# Substitutions in an antibody Fv directed at a SnoaL-like polyketide cyclase

The target was a bacterial SnoaL-like polyketide cyclase, possibly a single domain of the full protein. The site comprised several loops and the adjoining parts of helices and strands.

Target sequence: MSDNNAVAAVTGFFTEVWQNKNPEMADKFVTESFAVTSGGKVIGPRPVFKQWVSGFLASINDFSFEIIEIFQNQTGDRVTARWRVTGKNNGFMGTEACQSPIDMTGTAVFHVLENGLLQHNWVERNAHEVFQSFKK

Starting Fv: VH: EVQLVQSGAEVKKPGESLKISCKGSGYDFASSFIGWVRQMPGKGLEWMGIIYPEFDWIRYSPSFQGQVTISADKSITTAYLQWSSLKASDTAMYYCARFTDPDSPNYDGLWGQGTLVTVSS VL: DIVMTQTPLSSPVTLGQPASISCRSSQSLELRPGINLLSWLQQRPGQPPRLLIYEASNRASGVPDRFSGSGAGTDFTLKISRVEAEDVGVYYCMQRLKETITFGGGTKVEIK

Here is the predicted structure of the unmutated complex.
Amino acid sequence: MSDNNAVAAVTGFFTEVWQNKNPEMADKFVTESFAVTSGGKVIGPRPVFKQWVSGFLASINDFSFEIIEIFQNQTGDRVTARWRVTGKNNGFMGTEACQSPIDMTGTAVFHVLENGLLQHNWVERNAHEVFQSFKK
Amino acid sequence: EVQLVQSGAEVKKPGESLKISCKGSGYDFASSFIGWVRQMPGKGLEWMGIIYPEFDWIRYSPSFQGQVTISADKSITTAYLQWSSLKASDTAMYYCARFTDPDSPNYDGLWGQGTLVTVSS
Amino acid sequence: DIVMTQTPLSSPVTLGQPASISCRSSQSLELRPGINLLSWLQQRPGQPPRLLIYEASNRASGVPDRFSGSGAGTDFTLKISRVEAEDVGVYYCMQRLKETITFGGGTKVEIK
């Protein structure tokens, strides 16, 4: 029996934390031990993740987050999403705040617990291509 | 069996150092928060701080920041509470407790037996 | 820190009669609608604390059904429907809304 509780949990997380630029909302969507693995680095638990989101948001002016597509596996313990971030470089990835356009895409896989909380997010994004775009 | 076993009672003098232990067994030690709680004689419970051993992530209560050191050794599934220089006011019972995520089957039912620390001249 | 205030400080009760303990928090403990991160602990004389109730109203494994928790937001109650001799001790409310933990001051339940 399939249901969309897992997709709704991840959609809510993207909306409240990322689209609405509010890291504190993570407390309603993720476990205390929640972590993100991105580029082979683990960012967690939840307090560290919230600080990381704040830094991410501050590094991009006119930050905009869009869900391109989202779906779950049959059992509902994994959700995959494709997303897009746009904005202007304000120190993103440790570069000069050149205000160059950012147009970044990524793919995320989430581990969703039976209670609807998110336990882990594995992320891959085109960070290298974005970084190179700042060098002109 | 799932349990937290603490080191034995200590009698110390002011100015001495001390490190007490809390060994977890029967569960995934690295993936659970371990907290330390003080109970002064005849008084209530006071949270001192917590550690998440997997990430070596520690948060102290403001009242205990700079007063104690919390640490863990994942290889022997043991958390520690330590003082560099004990005071008479450190005389108390000290508990460790597991604080898992609230919706976990292992949620917050696990406390150590306590370690009595007595500091007197 | 979130401040937790318990009343009464002492609850002498005749054996077999009910007891009721109140806990008030300085901030809402609601994580999501219907989910409040408030626990009740029992500490019998000479023993470590023991979990009785989690998420305001769920009994922990092995806790008798004479213990019940209720409340939401900032106001919570622990009830013992019929106090037994083994229920003597101090009861604490505890919040764990974020990675911080605070306890109420405790309520001593004793047989009169």

Residues are numbered sequentially along each chain, and those of the binder are labelled VH or VL. In the starting model, VH F33, Y52 and D101 and VL R96 gathered around target E32 and S33. VH F55 and W57 covered a largely nonpolar patch around target P45, while VL R32 reached target L117 and VL E99 paired with target R46. All complexes were modelled, and all binding outcomes were predicted from them rather than measured. Each design was made from, and compared with, the best design so far, termed the template.

## 1. VH D108T

VH D108T gave a predicted improvement in binding over the starting Fv, and this design became the template. Neither aspartate nor threonine at this CDR-H3 position engaged the target persistently, so the contacts did not explain the gain.

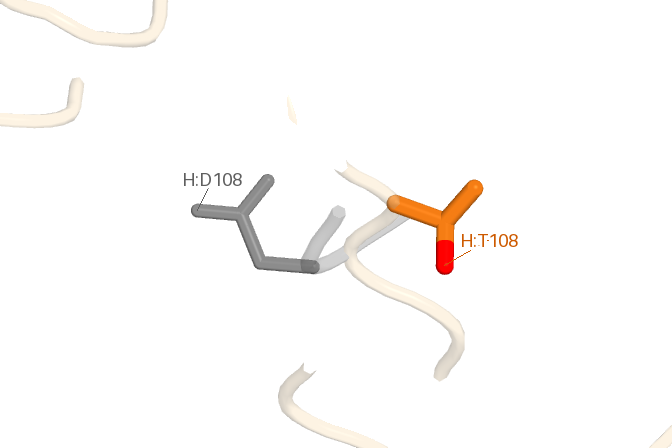
VH D108T, with the old side chain (gray) overlaid on the new (orange); target residues, blue in other close-ups, are too distant to be drawn. Each close-up shows one of several predicted models, with close polar atoms joined by dashes; the text counts only contacts that most of the models share.

## 2. VH F55D

With VH F55D, the design was predicted to underperform the template by a wide margin. The CDR-H2 phenylalanine had rested against target A35, V42, G44 and P45, whereas the variant could not be placed reliably. A carboxylate was probably costly to desolvate against so nonpolar a surface.

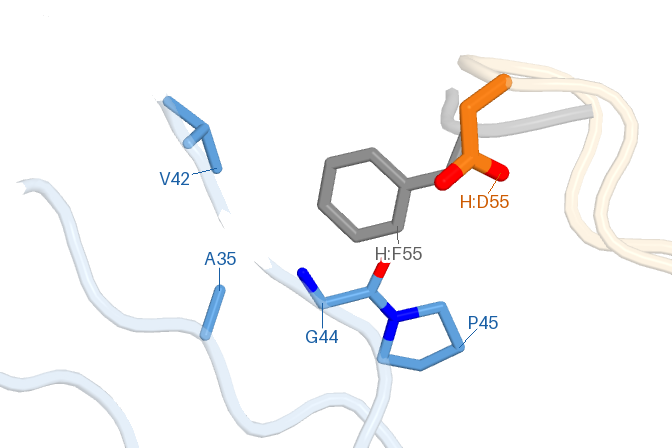
VH F55D laid onto the template pose, with target A35, V42, G44 and P45.

## 3. VH F55Y

After VH F55Y, the Fv was expected to hold the target far more tightly than the template, and the substitution was carried forward. Tyrosine covered the same patch as phenylalanine, and new packing appeared between VH R59 and target P47 and between VL E99 and target E32. The ring presumably preserved the nonpolar fit, but no hydrogen bond was seen that would account for the benefit of the hydroxyl.

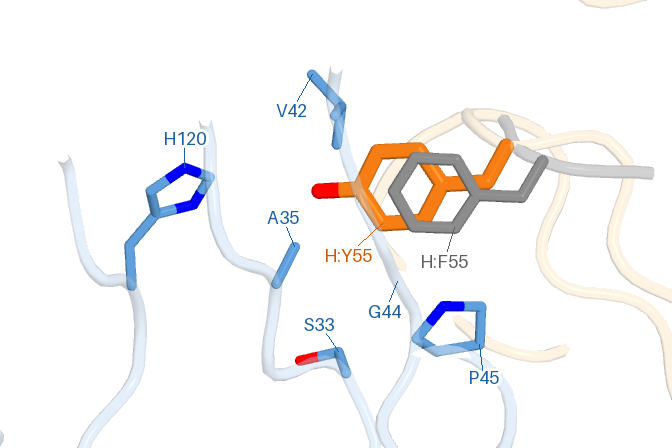
VH F55Y with target S33, A35, V42, G44, P45 and H120.

## 4. VL L31W

VL L31W yielded a much poorer predicted binder than the template. The CDR-L1 leucine had only grazed target D27 and K28. Tryptophan hydrogen-bonded to the D27 backbone, bonded through its own backbone to K28 and reached target L117, but VL E99 lost its contacts with target E32. The bulky indole may have gained its contacts by disturbing the neighbouring fit.

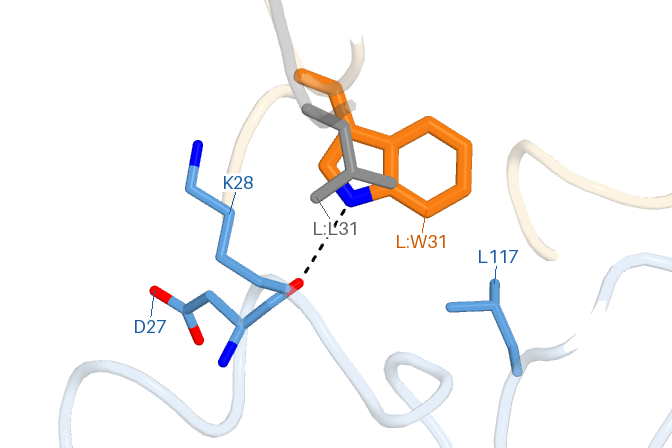
VL L31W with target D27, K28 and L117.

## 5. VL E99K

The VL E99K design was computed to fall far short of the template. In CDR-L3, the glutamate had formed a salt bridge with target R46, lain against target E32 and P47, and made a backbone hydrogen bond to E32. Lysine gave no dependable binding orientation. Although the acidic target D27 and E32 were nearby, pairing with R46 apparently mattered more than relieving their repulsion.

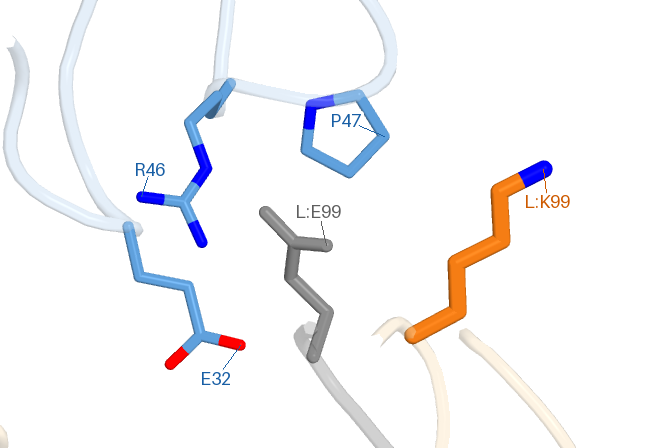
VL E99K laid onto the template pose, with target E32, R46 and P47.

## 6. VH Y55R

After VH Y55R, the modelled hold on the target was far looser than the template's. Tyrosine had spanned target A35, V42, G44 and P45, but with arginine the placement of the Fv was uncertain. As with aspartate, a charged side chain seemed a poor replacement for the ring.

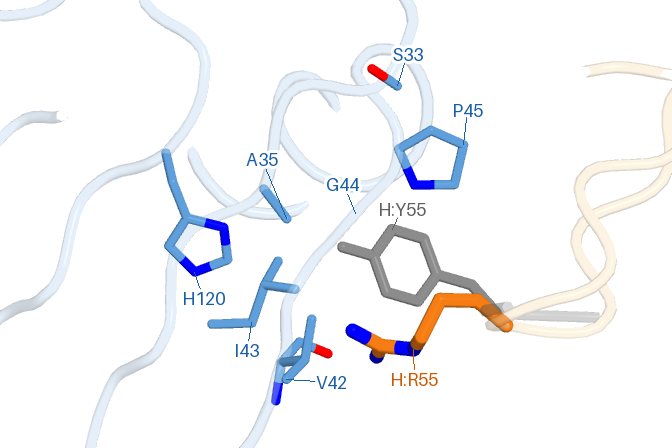
VH Y55R laid onto the template pose, with target residues including A35, V42, G44 and P45.

## 7. VH D103S

VH D103S produced a weaker predicted binder than the template. The CDR-H3 aspartate had leaned on target L117, whereas serine made a backbone hydrogen bond to target N115. VH D101 gained packing against target T31 but lost a hydrogen bond to target S33, and VH R59 left target P47. These losses may have outweighed the gains.

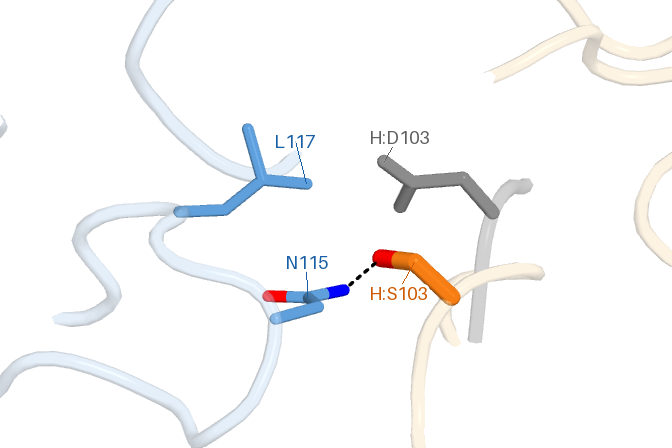
VH D103S with target N115 and L117.

## 8. VH P102E and VL R32S

The design combining VH P102E and VL R32S greatly underperformed the template in the predictions. The proline had contacted target E32 and the arginine target L117, but no reliable complex emerged for the variant. Placing a glutamate beside E32 and shortening the side chain at L117 were both plausible causes that could not be separated.

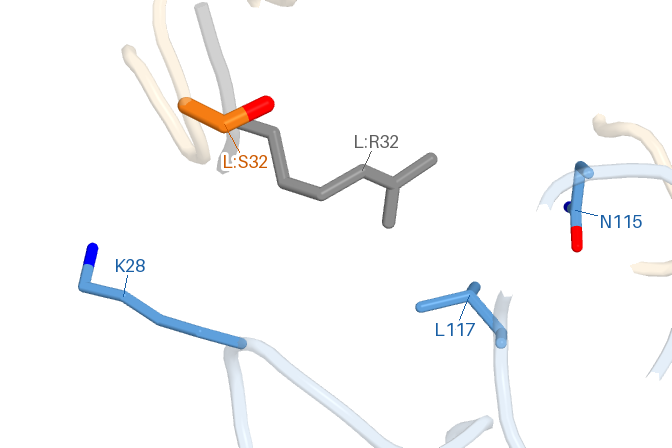
VL R32S laid onto the template pose, with target K28, N115 and L117.

## 9. VH Y55W

With VH Y55W, the Fv was predicted to bind much more loosely than the template. Tryptophan still covered target A35, V42, G44 and P45, yet VH R59 lost target P47 and VL E99 lost its backbone hydrogen bond to target E32. Aromatic character alone thus appeared insufficient, perhaps because the larger ring altered the seating of the Fv.

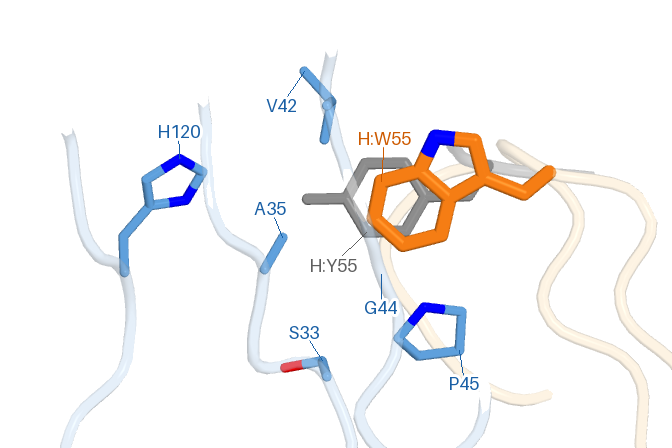
VH Y55W with target S33, A35, V42, G44, P45 and H120.

## 10. VH D101Q and VL E99I

VH D101Q with VL E99I gave a far poorer predicted binder than the template. The aspartate had hydrogen-bonded to the backbone of target E32 and S33 and to the S33 side chain, while the glutamate had paired with target R46. The variant could not be positioned with confidence, and the loss of either carboxylate could have been responsible.

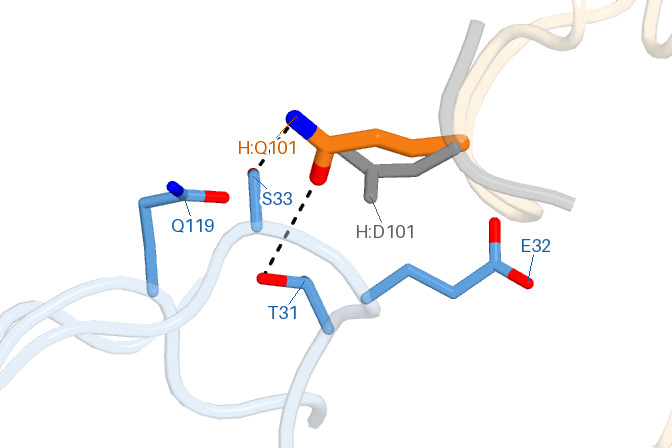
VH D101Q with target T31, E32, S33 and Q119.

## 11. VH Y55Q and VH W57V

The design carrying VH Y55Q and VH W57V was computed to perform far below the template. The two CDR-H2 rings had together covered target A35, V42, G44, P45 and P47, and without them the binding geometry was unresolved. Glutamine and valine probably offered too little nonpolar surface, although neither substitution was tested alone.

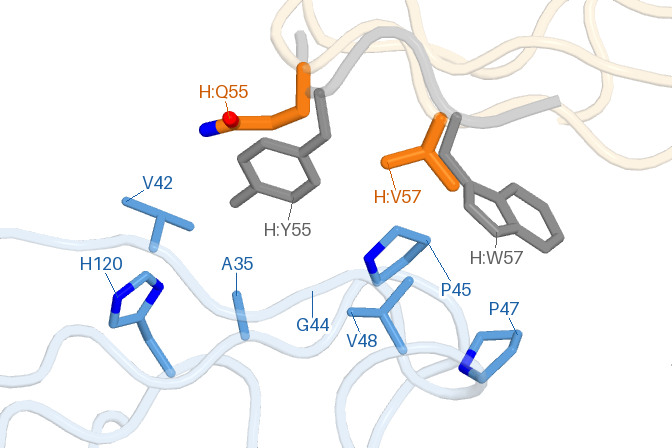
VH Y55Q and VH W57V laid onto the template pose, with target residues including A35, V42, P45, P47 and V48.

## 12. VH P102V and VH G109E

After VH P102V and VH G109E, the Fv was expected to hold the target more tightly than the template, and both were carried forward. Valine kept the packing against target E32 and added a backbone hydrogen bond to it, plausibly through the amide hydrogen that proline lacks. VH position 109 made no lasting target contact before or after.

Elsewhere, VH P105 gained contact with target N115. VH D101 lost its bond to the target E32 backbone, and VH R59 and VL R32 left target P47 and L117, respectively. The improvement could not be assigned to either substitution alone.

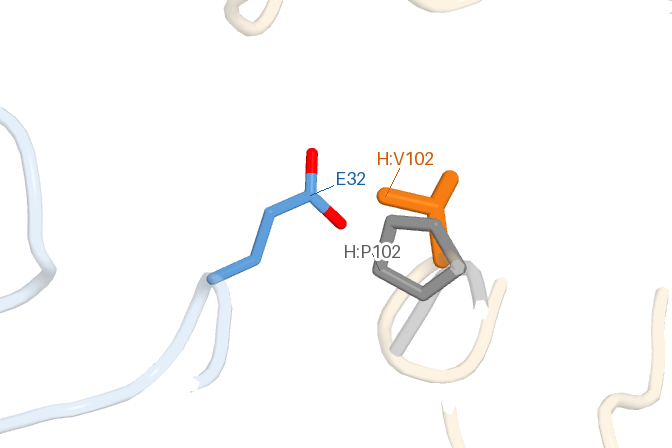
VH P102V with target E32.

## 13. VH Y52T

VH Y52T made a much weaker predicted binder than the new template. The CDR-H2 tyrosine had lain against target S33, whereas threonine only brushed target P45. Packing was also lost between VH D101 and target S33 and between VH P105 and target N115. New hydrogen bonds from VH Y55 and VH D101 to the target backbone, and a contact between VH D103 and target T31, apparently did not compensate for the missing ring.

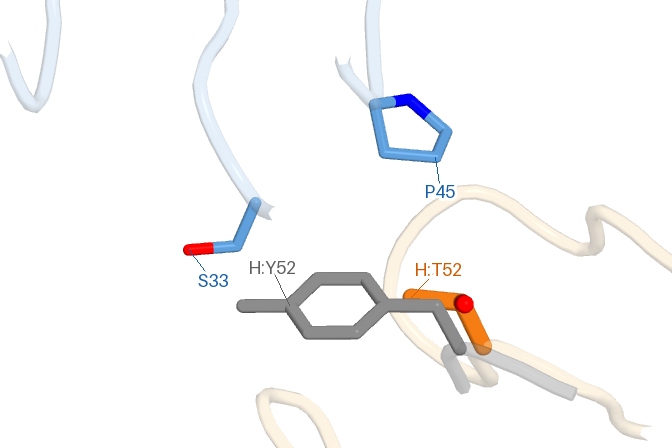
VH Y52T with target S33 and P45.

## 14. VH E109S and VL L31F

With VH E109S and VL L31F, the design was predicted to underperform the template. Phenylalanine reproduced the leucine's packing against target D27 and its backbone hydrogen bond to target K28, and VL R32 regained target L117. VH position 109 still had no stable partner on the target. The contacts neither explained the decline nor showed which substitution caused it.

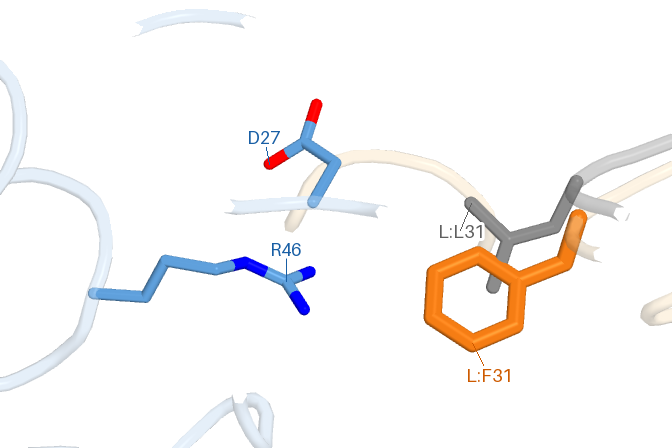
VL L31F with target D27 and R46.

## 15. VH E54K and VH F99L

After VH E54K and VH F99L, modelled binding was about as tight as that of the template, which was retained. Neither position, in CDR-H2 and CDR-H3 respectively, touched the target consistently before or after. This may explain why a pair that included a charge reversal was tolerated.

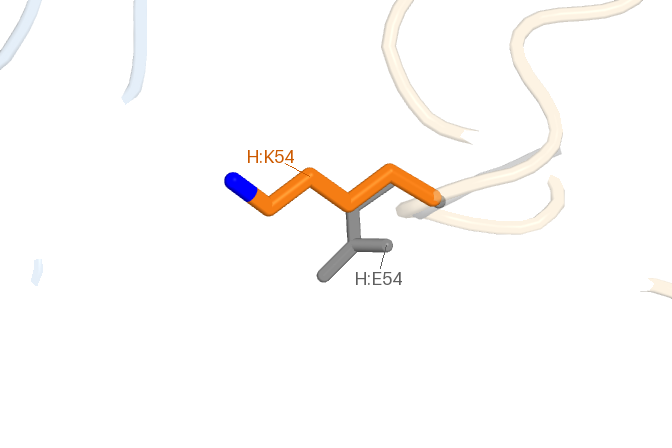
VH E54K, with no target residue near enough to be drawn.

## 16. VL R96N

VL R96N gave a far poorer predicted binder than the template. The CDR-L3 arginine had formed a salt bridge with target E32, and the asparagine variant had no well-defined placement. A short, neutral side chain presumably could not balance the charge of E32, which also lay close to the acidic VH D101.

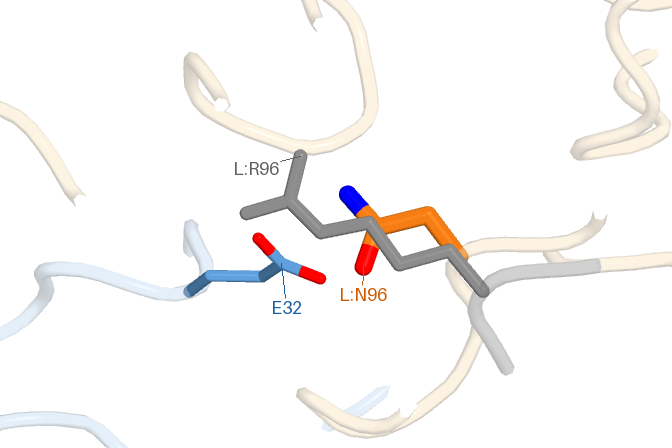
VL R96N with target E32.

## 17. VH D101I

The VH D101I design was computed to trail the template by a large margin. Isoleucine still contacted target T31 and E32 but lost the aspartate's hydrogen bonds to the backbone and side chain of target S33. VH F33 also lost target S33, and VH P105 lost target N115. The hydrogen bonds seemed to be worth more than the removal of a like charge beside E32.

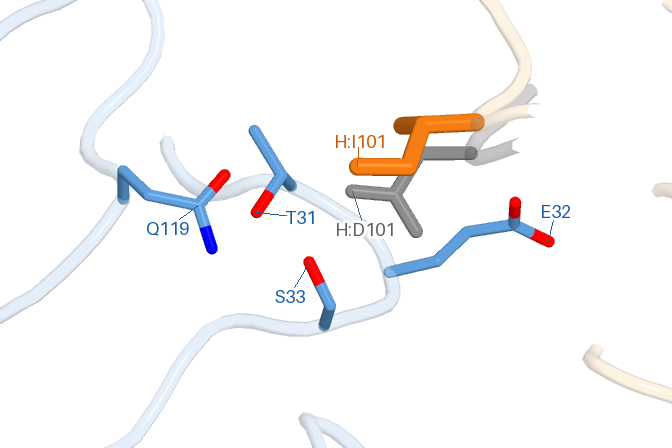
VH D101I with target T31, E32, S33 and Q119.

## Final design and preferences of the site

The best design overall was design 12, which carried VH F55Y, P102V, D108T and G109E with an unchanged VL. It was predicted to bind far better than the starting Fv, and its interface was modelled with confidence.

Final Fv: VH: EVQLVQSGAEVKKPGESLKISCKGSGYDFASSFIGWVRQMPGKGLEWMGIIYPEYDWIRYSPSFQGQVTISADKSITTAYLQWSSLKASDTAMYYCARFTDVDSPNYTELWGQGTLVTVSS VL: DIVMTQTPLSSPVTLGQPASISCRSSQSLELRPGINLLSWLQQRPGQPPRLLIYEASNRASGVPDRFSGSGAGTDFTLKISRVEAEDVGVYYCMQRLKETITFGGGTKVEIK

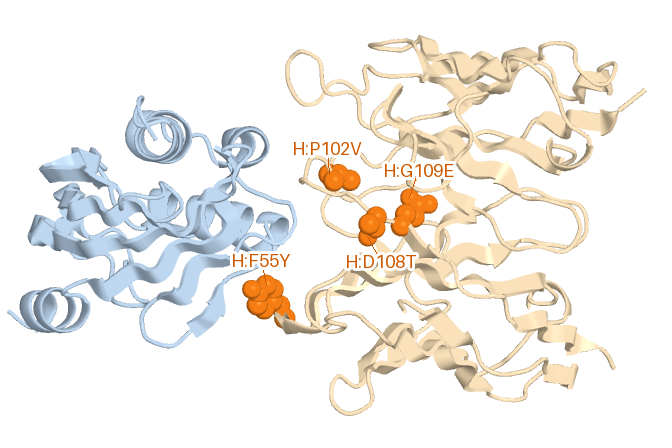
The final complex, with the target in pale blue, the Fv in pale orange and the side chains that differ from the start as orange spheres.

Over target A35, V42, G44 and P45, the predictions favored a single aromatic ring at VH 55, with tyrosine well ahead of phenylalanine. Aspartate, arginine and the larger tryptophan were strongly disfavored. VH W57 extended this cover to target P47 and V48, although its contribution was not isolated.

At the target loop from T31 to S33, the predictions favored a hydrogen-bonding aspartate at VH 101, tyrosine at VH 52 against S33, and arginine at VL 96 paired with E32. Valine at VH 102 offered a backbone hydrogen bond to the same loop, but was assessed only together with VH G109E.

Around these two regions, predicted binding was better with glutamate than lysine at VL 99, aspartate than serine at VH 103, leucine than tryptophan at VL 31 and, without steady target contact, threonine than aspartate at VH 108. Overall, the models argued against putting charge on the nonpolar patch, removing the polar partners of target E32 and S33, or enlarging a side chain merely to add contacts.